# Nanobody mutants against a head decoration protein

Target, the head decoration protein from Rhodobacterales: MTTLTEGNRAGDFVAWEEDGMYSRGVGTIGAGANYQPGAVLGEITATKKLVYWNPNAADGSETVAAVLRTPAYAAEADVTDAVLMKRHCRLKRHGLVYGPDVTTPAHREAAAQALEALGMLVS

Starting nanobody (both chains numbered sequentially): EVQLVESGGGLVQAGESLRLSCAASGSSSGIGAAGWYRQPPGKQREGVAAISSSGGTEYAESVKGRFAISKANAKNTVYLQMNSLRPEDTAVYYCKVKIDLRYYWGQGTQVTVSS

A model of the two together, with the target as the first chain:
Amino acid sequence: MTTLTEGNRAGDFVAWEEDGMYSRGVGTIGAGANYQPGAVLGEITATKKLVYWNPNAADGSETVAAVLRTPAYAAEADVTDAVLMKRHCRLKRHGLVYGPDVTTPAHREAAAQALEALGMLVS
Amino acid sequence: EVQLVESGGGLVQAGESLRLSCAASGSSSGIGAAGWYRQPPGKQREGVAAISSSGGTEYAESVKGRFAISKANAKNTVYLQMNSLRPEDTAVYYCKVKIDLRYYWGQGTQVTVSS
């Protein structure tokens, strides 16, 4: 029980964070899917929109950029001002959510390493 | 050893077309996803167009309707057809491709569009 914080149960992938002003950011989620808190995201460089991290892409979304903190219901339209975890936090490995292009344990380990390189420790 | 050869750049007048090619050699595996990026003079590199393994495409708003990315799997080559070129399209263009589990960048090809 000792690894969970009170109040973080649903999509509760954040174990700890520094002051939210340092650890968080905002961004636009591109239309095409609904997203749950904990979604691991990449940014399409041409449009600056965030989508599920796709290790098989070449549009920029193959690089982990953030983890979605709040739900984003973007099935039919972009969602602006989505709250993101971007740095200076510890995330629960089992709370991370991946898109359909993440199919192997190696993909998930690569994502964890990329998150750690951004300053988001994964445990 | 994988090598990428970019070609098709050059100097053209506004309104003309160019076709860039990015051919991969040195691998038995084909190109999966691919993209074109550009670096205008004095600016940061920006995304231009991308094509997924399944053929889905994405474009920067500034080039949508004028540029088309395509992939010829039999030739292991990615293309960027650039129509109705404008002076602001002047940049060094780079291809990025995924082959197996790795990404490769081309060396860049200059495109200069004069008015």

All structures and binding outcomes here are computed predictions, not measurements.

## A33S/Y59F/Y103H

In the binder, A33 of CDR1 rests against target A57 and A58, and Y59 of CDR2 grazes target A46 and T47. Y103 of CDR3 hydrogen-bonds to the backbone of target P55 and A57 and lies against A57, A58 and E62. Modeling suggests that, upon A33S/Y59F/Y103H, the binder gains affinity. This mutant becomes the template, the design on which further mutations are made.

S33 adds hydrogen bonds to the backbone of target N56 and A58. H103 keeps the A57 bond but not the P55 bond, and F59 remains peripheral. The serine hydroxyl plausibly helps by pairing with exposed loop backbone, though no mutation is isolated.

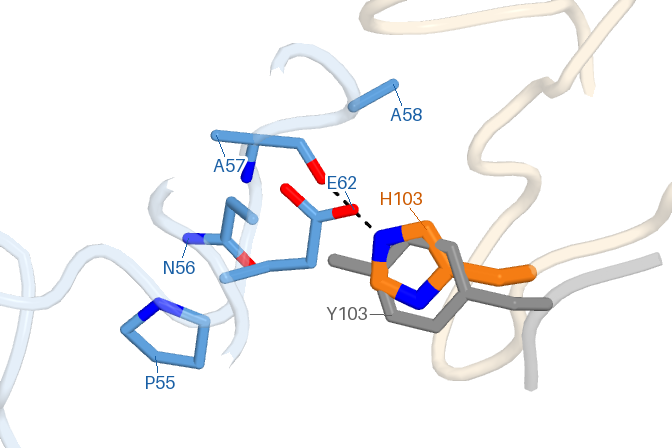
Y103H beside target P55, N56, A57, A58 and E62, with the old side chain gray, the new one orange and target residues blue. Dashes in these pictures mark polar contacts in a single prediction; some don't hold up in repeat predictions, and the text doesn't count them.

## S33G/F59L/K96R

Binder S33 bonds to the target's loop backbone, F59 skims A46 and T47, and K96 of CDR3 forms a salt bridge with target E62. There is reason to expect that S33G/F59L/K96R makes binding much weaker. The template stays.

No reliable complex emerges. Glycine removes the hydroxyl, and arginine, though still positive, may fit poorly in the lysine's place. Their effects cannot be separated from that of F59L.

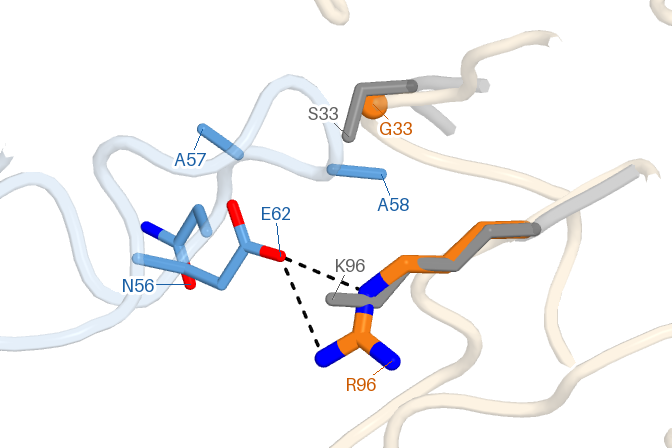
S33G and K96R with target N56, A57, A58 and E62.

## S33A/F59S/K96I

The same binder positions change: S33 at target N56 and A58, F59 near A46 and T47, and K96 at E62. Carrying S33A/F59S/K96I, the binder is predicted to bind less well than the template, which is kept.

A33 offers only nonpolar contact, I96 hardly reaches E62, and S59 stays marginal. Framework Y37 of the binder also trades its hydrogen bonds to the backbone of target A58 and G60 for one to T45. Losing these polar anchors probably explains the decline.

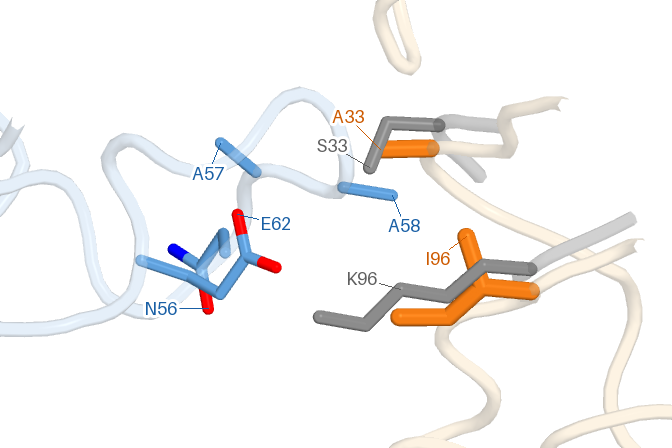
S33A and K96I with target N56, A57, A58 and E62.

## L101D

Consider L101D, at a CDR3 residue with no lasting target contact. The predicted affinity is raised relative to the template, and D101 is carried forward.

The aspartate makes no persistent contact either, so the contacts do not explain the gain. A charged side chain may simply suit an exposed loop position better than leucine.

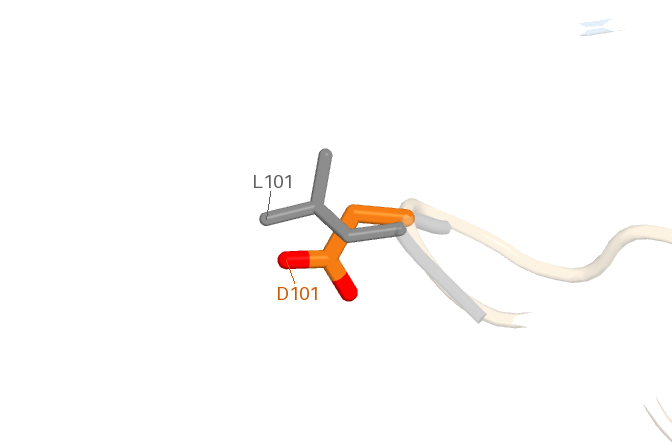
L101D, with no target residue near enough to draw.

## A34S/E58L/F59Y

Binder A34 of CDR1 brushes target A58. In CDR2, E58 lies against target I44, and F59 is at the edge of A46 and T47. Modeling suggests that, upon A34S/E58L/F59Y, the binder loses much of its affinity. The mutant is dropped.

Its placement on the target is uncertain. Tyrosine at 59 is compatible with the starting complex, so suspicion falls more on A34S or E58L, without distinguishing them.

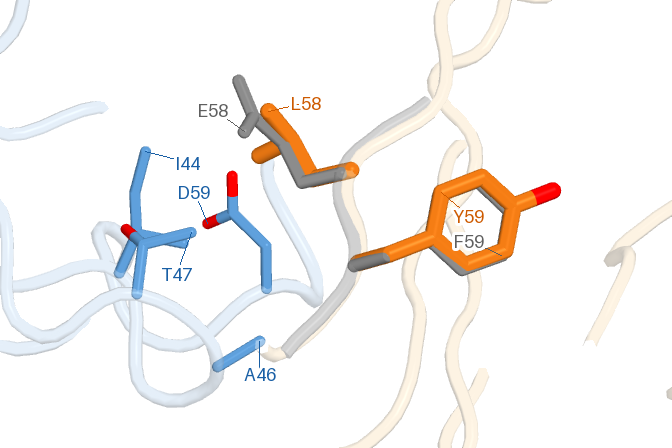
E58L and F59Y, laid onto the template's pose, with target I44, A46, T47 and D59.

## K98F

Binder K98 of CDR3 lies against target N56 and hydrogen-bonds to it and to the backbone of P55. There is reason to expect that K98F makes binding stronger. This mutant is the new template.

F98 keeps the packing on N56 without the hydrogen bonds, and binder H103 loses its contact with target A58. A flat ring may cover the asparagine better than a flexible lysine, whose bonds must compete with water.

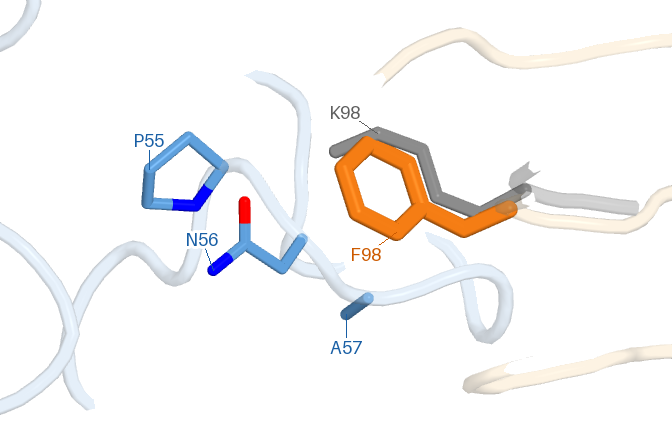
K98F with target P55, N56 and A57.

## A34G/G35M/E58L

Binder A34 and G35, both in CDR1, lightly touch target A58, while binder E58 meets target I44. Carrying A34G/G35M/E58L, the binder is severely impaired in predicted binding, so the template stands.

No dependable pose is found. Methionine adds bulk close to the target loop, glycine may loosen CDR1, and leucine removes a charge. Any of these could be responsible.

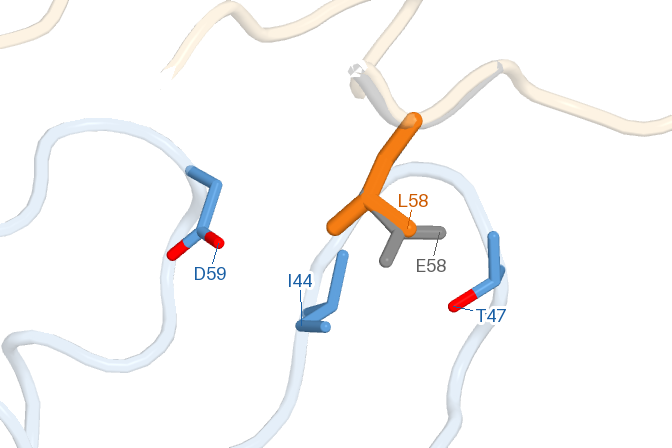
E58L, laid onto the template's pose, with target I44, T47 and D59.

## A50L

Consider A50L in CDR2, where the binder's alanine sits against target D59. The computed affinity is sharply lowered, and A50 is retained.

This mutation alone leaves the complex without a well-defined arrangement. There is probably room for a methyl group beside D59, but not for a branched hydrophobic side chain crowding the aspartate.

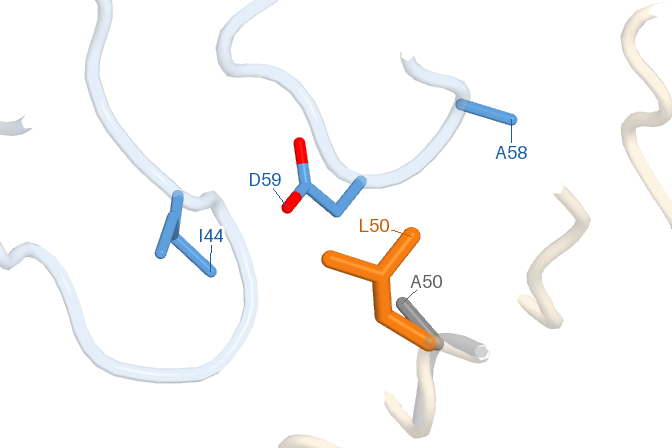
A50L, laid onto the template's pose, with target I44, A58 and D59.

## F98P

The ring of binder F98 rests on target N56. Modeling suggests that, upon F98P, the binder loses affinity. The template is unchanged.

P98 still touches N56, but binder S33 loses its contact with target A57 and its bond to the A58 backbone. Proline offers less surface and constrains the CDR3 backbone, which may shift how the neighboring CDR1 meets the target.

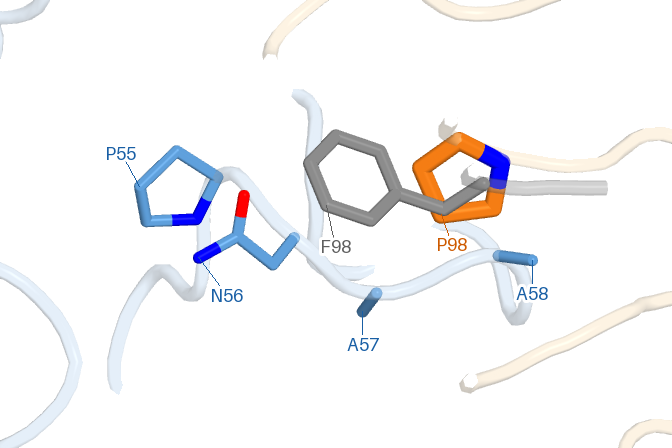
F98P with target P55, N56, A57 and A58.

## F98S

Binder F98, the partner of target N56, now becomes small and polar. There is reason to expect that F98S makes binding weaker. F98 stays.

S98 hydrogen-bonds to the N56 backbone, and binder D101 also bonds to N56. Binder S33 now rests on target A58 but no longer bonds to its backbone. The new hydrogen bonds apparently do not make up for that loss and the missing ring.

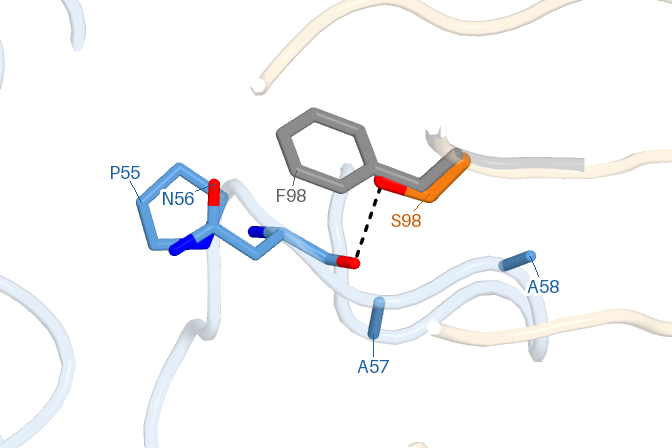
F98S with target P55, N56, A57 and A58.

## H103F

Binder H103 hydrogen-bonds to the backbone of target A57 and lies against E62. Carrying H103F, the binder is predicted to bind far less well than the template, and the mutation is discarded.

The mutant has no credible docked structure. Size is an unlikely cause, since the larger tyrosine fits in the starting design. Tyrosine and histidine can both donate a side-chain hydrogen bond and phenylalanine cannot, which suggests this position needs a polar group.

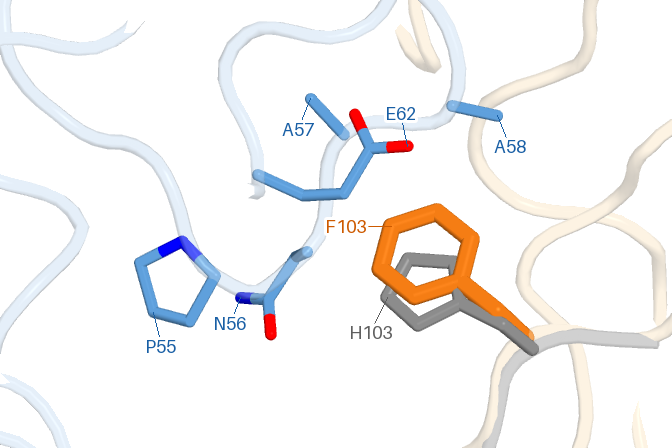
H103F, laid onto the template's pose, with target P55, N56, A57, A58 and E62.

## E58Q/K96Y/V97T

Consider E58Q/K96Y/V97T. Binder E58 contacts target I44, K96 pairs with target E62, and V97 of CDR3 just reaches target A58. The predicted affinity is greatly lowered, and the template remains.

The binder finds no convincing position. Tyrosine cannot form the salt bridge and is much bulkier, making K96Y a likely contributor, although the milder mutations are not cleared.

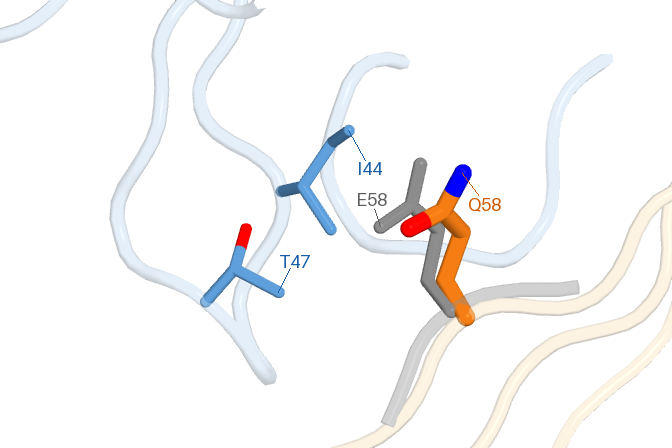
E58Q, laid onto the template's pose, with target I44 and T47.

## S33N/E58N/V97L

Binder S33 bonds to the backbone of target N56 and A58, binder E58 rests on target I44, and V97 grazes target A58. Modeling suggests that, upon S33N/E58N/V97L, the binder roughly retains its affinity. The mutant does not replace the template.

N33 keeps the N56 bond and the A57 contact but lacks the A58 bond. N58 meets target T47 instead of I44, L97 has no stable contact, and binder K96 picks up target A58. Small losses and gains may cancel. In this combination, at least, the charge of binder E58 is dispensable.

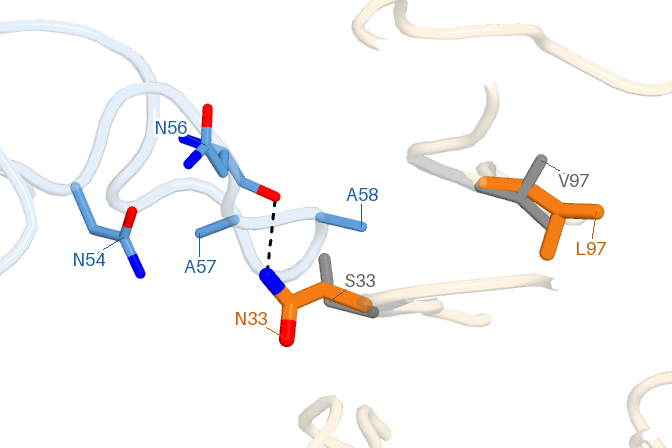
S33N and V97L with target N54, N56, A57 and A58.

## G35M

Binder G35, which has no side chain, makes only slight contact with target A58. There is reason to expect that G35M makes binding much weaker. Glycine is kept.

The complex cannot be modeled with confidence. Methionine probably takes up space that the target loop needs. This mutation alone could account for the result with A34G/G35M/E58L, which therefore says little about the other two.

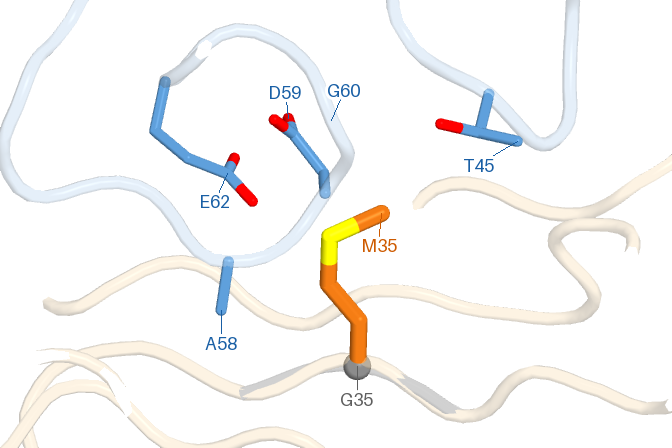
G35M, laid onto the template's pose, with target T45, A58, D59, G60 and E62.

## G35A

Binder G35, next to target A58, now receives just a methyl group. Carrying G35A, the binder is impaired in predicted binding, and the template holds.

A35 presses against target A58, as does binder K96, yet the added contact brings no benefit. Together with G35M, this suggests a tight space: a methyl costs something, and a long side chain costs far more.

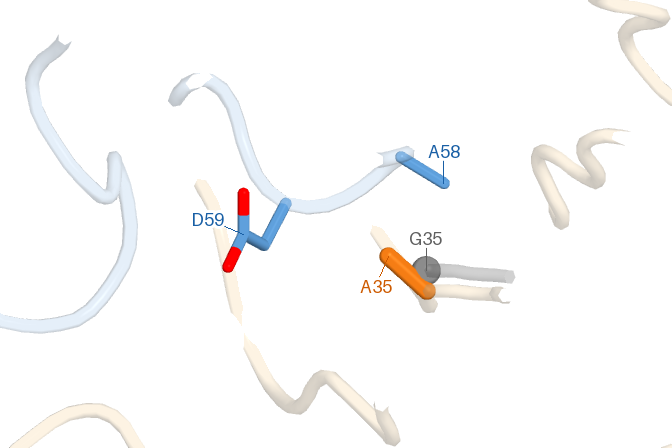
G35A with target A58 and D59.

## A50R/F98M/H103N

Consider A50R/F98M/H103N. Binder A50 touches target D59, F98 covers N56, and H103 engages the A57 backbone and E62. The modeled affinity falls steeply, and the mutant is set aside.

No trustworthy pose results. Arginine might in principle pair with D59, but A50L already hints that there is little room. Both CDR3 rings are also gone, so the cause cannot be assigned.

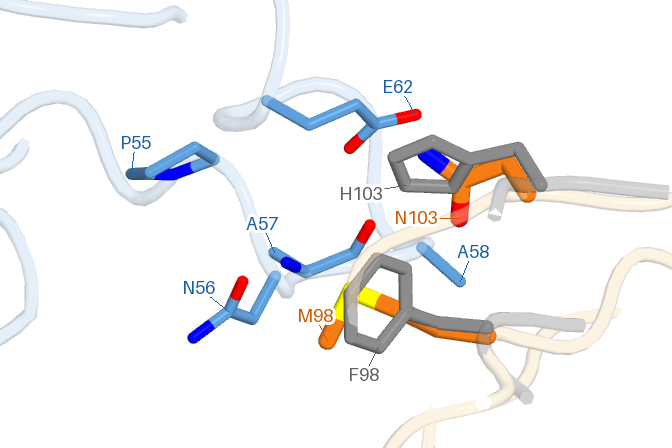
H103N and F98M, laid onto the template's pose, with target P55, N56, A57, A58 and E62.

## F98L

Binder F98, lying on target N56, is exchanged for an aliphatic residue. Modeling suggests that, upon F98L, the binder loses affinity. The template keeps its phenylalanine.

L98 still contacts N56, so the contacts alone do not explain the difference. Since lysine, proline, serine and leucine all trail phenylalanine, a broad aromatic face seems to matter more than hydrophobicity alone.

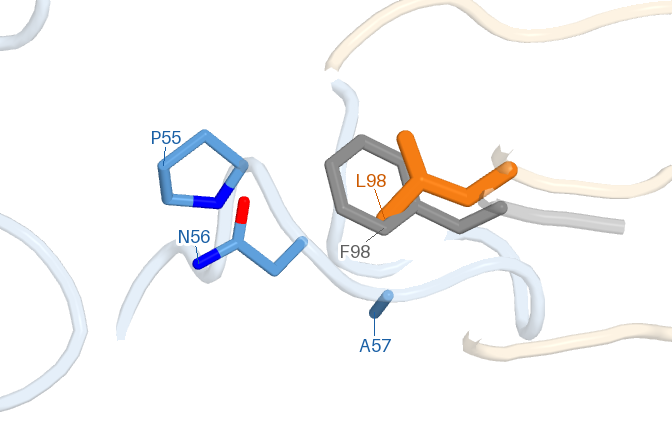
F98L with target P55, N56 and A57.

## S33M/F59H/F98V

Binder S33 bonds to the backbone of target N56 and A58, F59 skims A46 and T47, and F98 packs against N56. There is reason to expect that S33M/F59H/F98V makes binding far weaker. The template stays.

The binding mode is left unresolved. Methionine replaces a hydroxyl with nonpolar bulk, and valine removes the ring. Both plausibly disturb the hold on the target loop, but neither is separated from F59H.

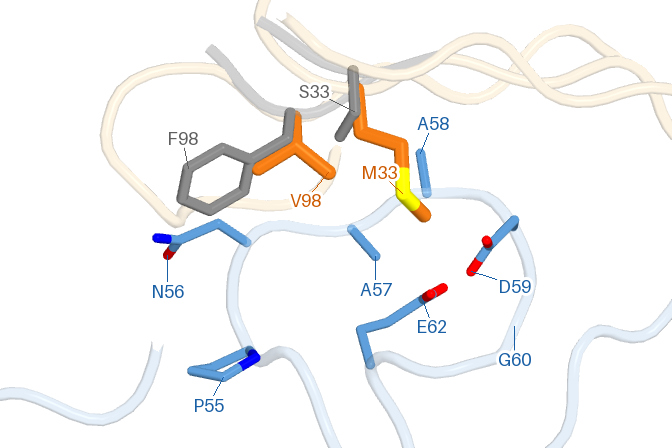
S33M and F98V, laid onto the template's pose, with target P55, N56, A57, A58, D59, G60 and E62.

## The final design

The best design carries A33S/Y59F/K98F/L101D/Y103H: EVQLVESGGGLVQAGESLRLSCAASGSSSGIGSAGWYRQPPGKQREGVAAISSSGGTEFAESVKGRFAISKANAKNTVYLQMNSLRPEDTAVYYCKVFIDDRHYWGQGTQVTVSS

It is predicted to bind far better than the starting nanobody, with moderate confidence in the modeled interface.

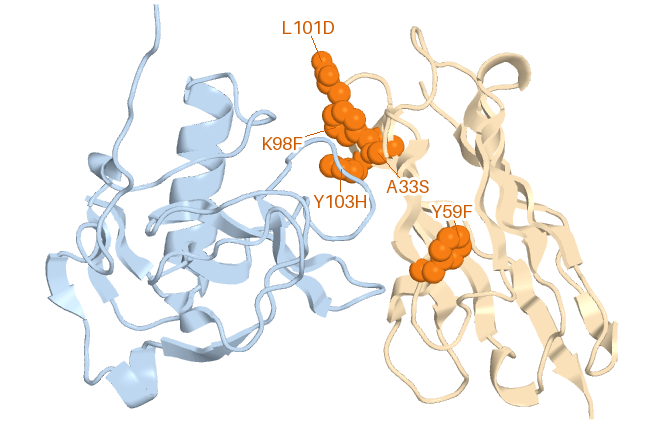
The whole final complex, with the target pale blue, the binder pale orange and the side chains that differ from the start as orange spheres.

## What this target wants

The predictions favor a binder that grips the target loop from P55 to E62, largely through its backbone. On the binder, that means a small polar residue at 33, tyrosine at 37 bonding to the backbone of target A58 and G60, and a hydrogen-bonding ring such as histidine at 103. Phenylalanine is preferred at 98, over target N56. Lysine at 96 supplies the salt bridge to E62, although it is never mutated alone.

Binder Y37, E58 and A60 extend the interface onto target T45, I44 and A46, respectively. Binder position 59 is marginal, and aspartate is favored over leucine at 101 without steady target contact.

The predictions also favor leaving room for the loop, with glycine at binder position 35 and alanine at 50. They argue against adding bulk at either site, removing the ring at 98, or placing a purely nonpolar ring at 103.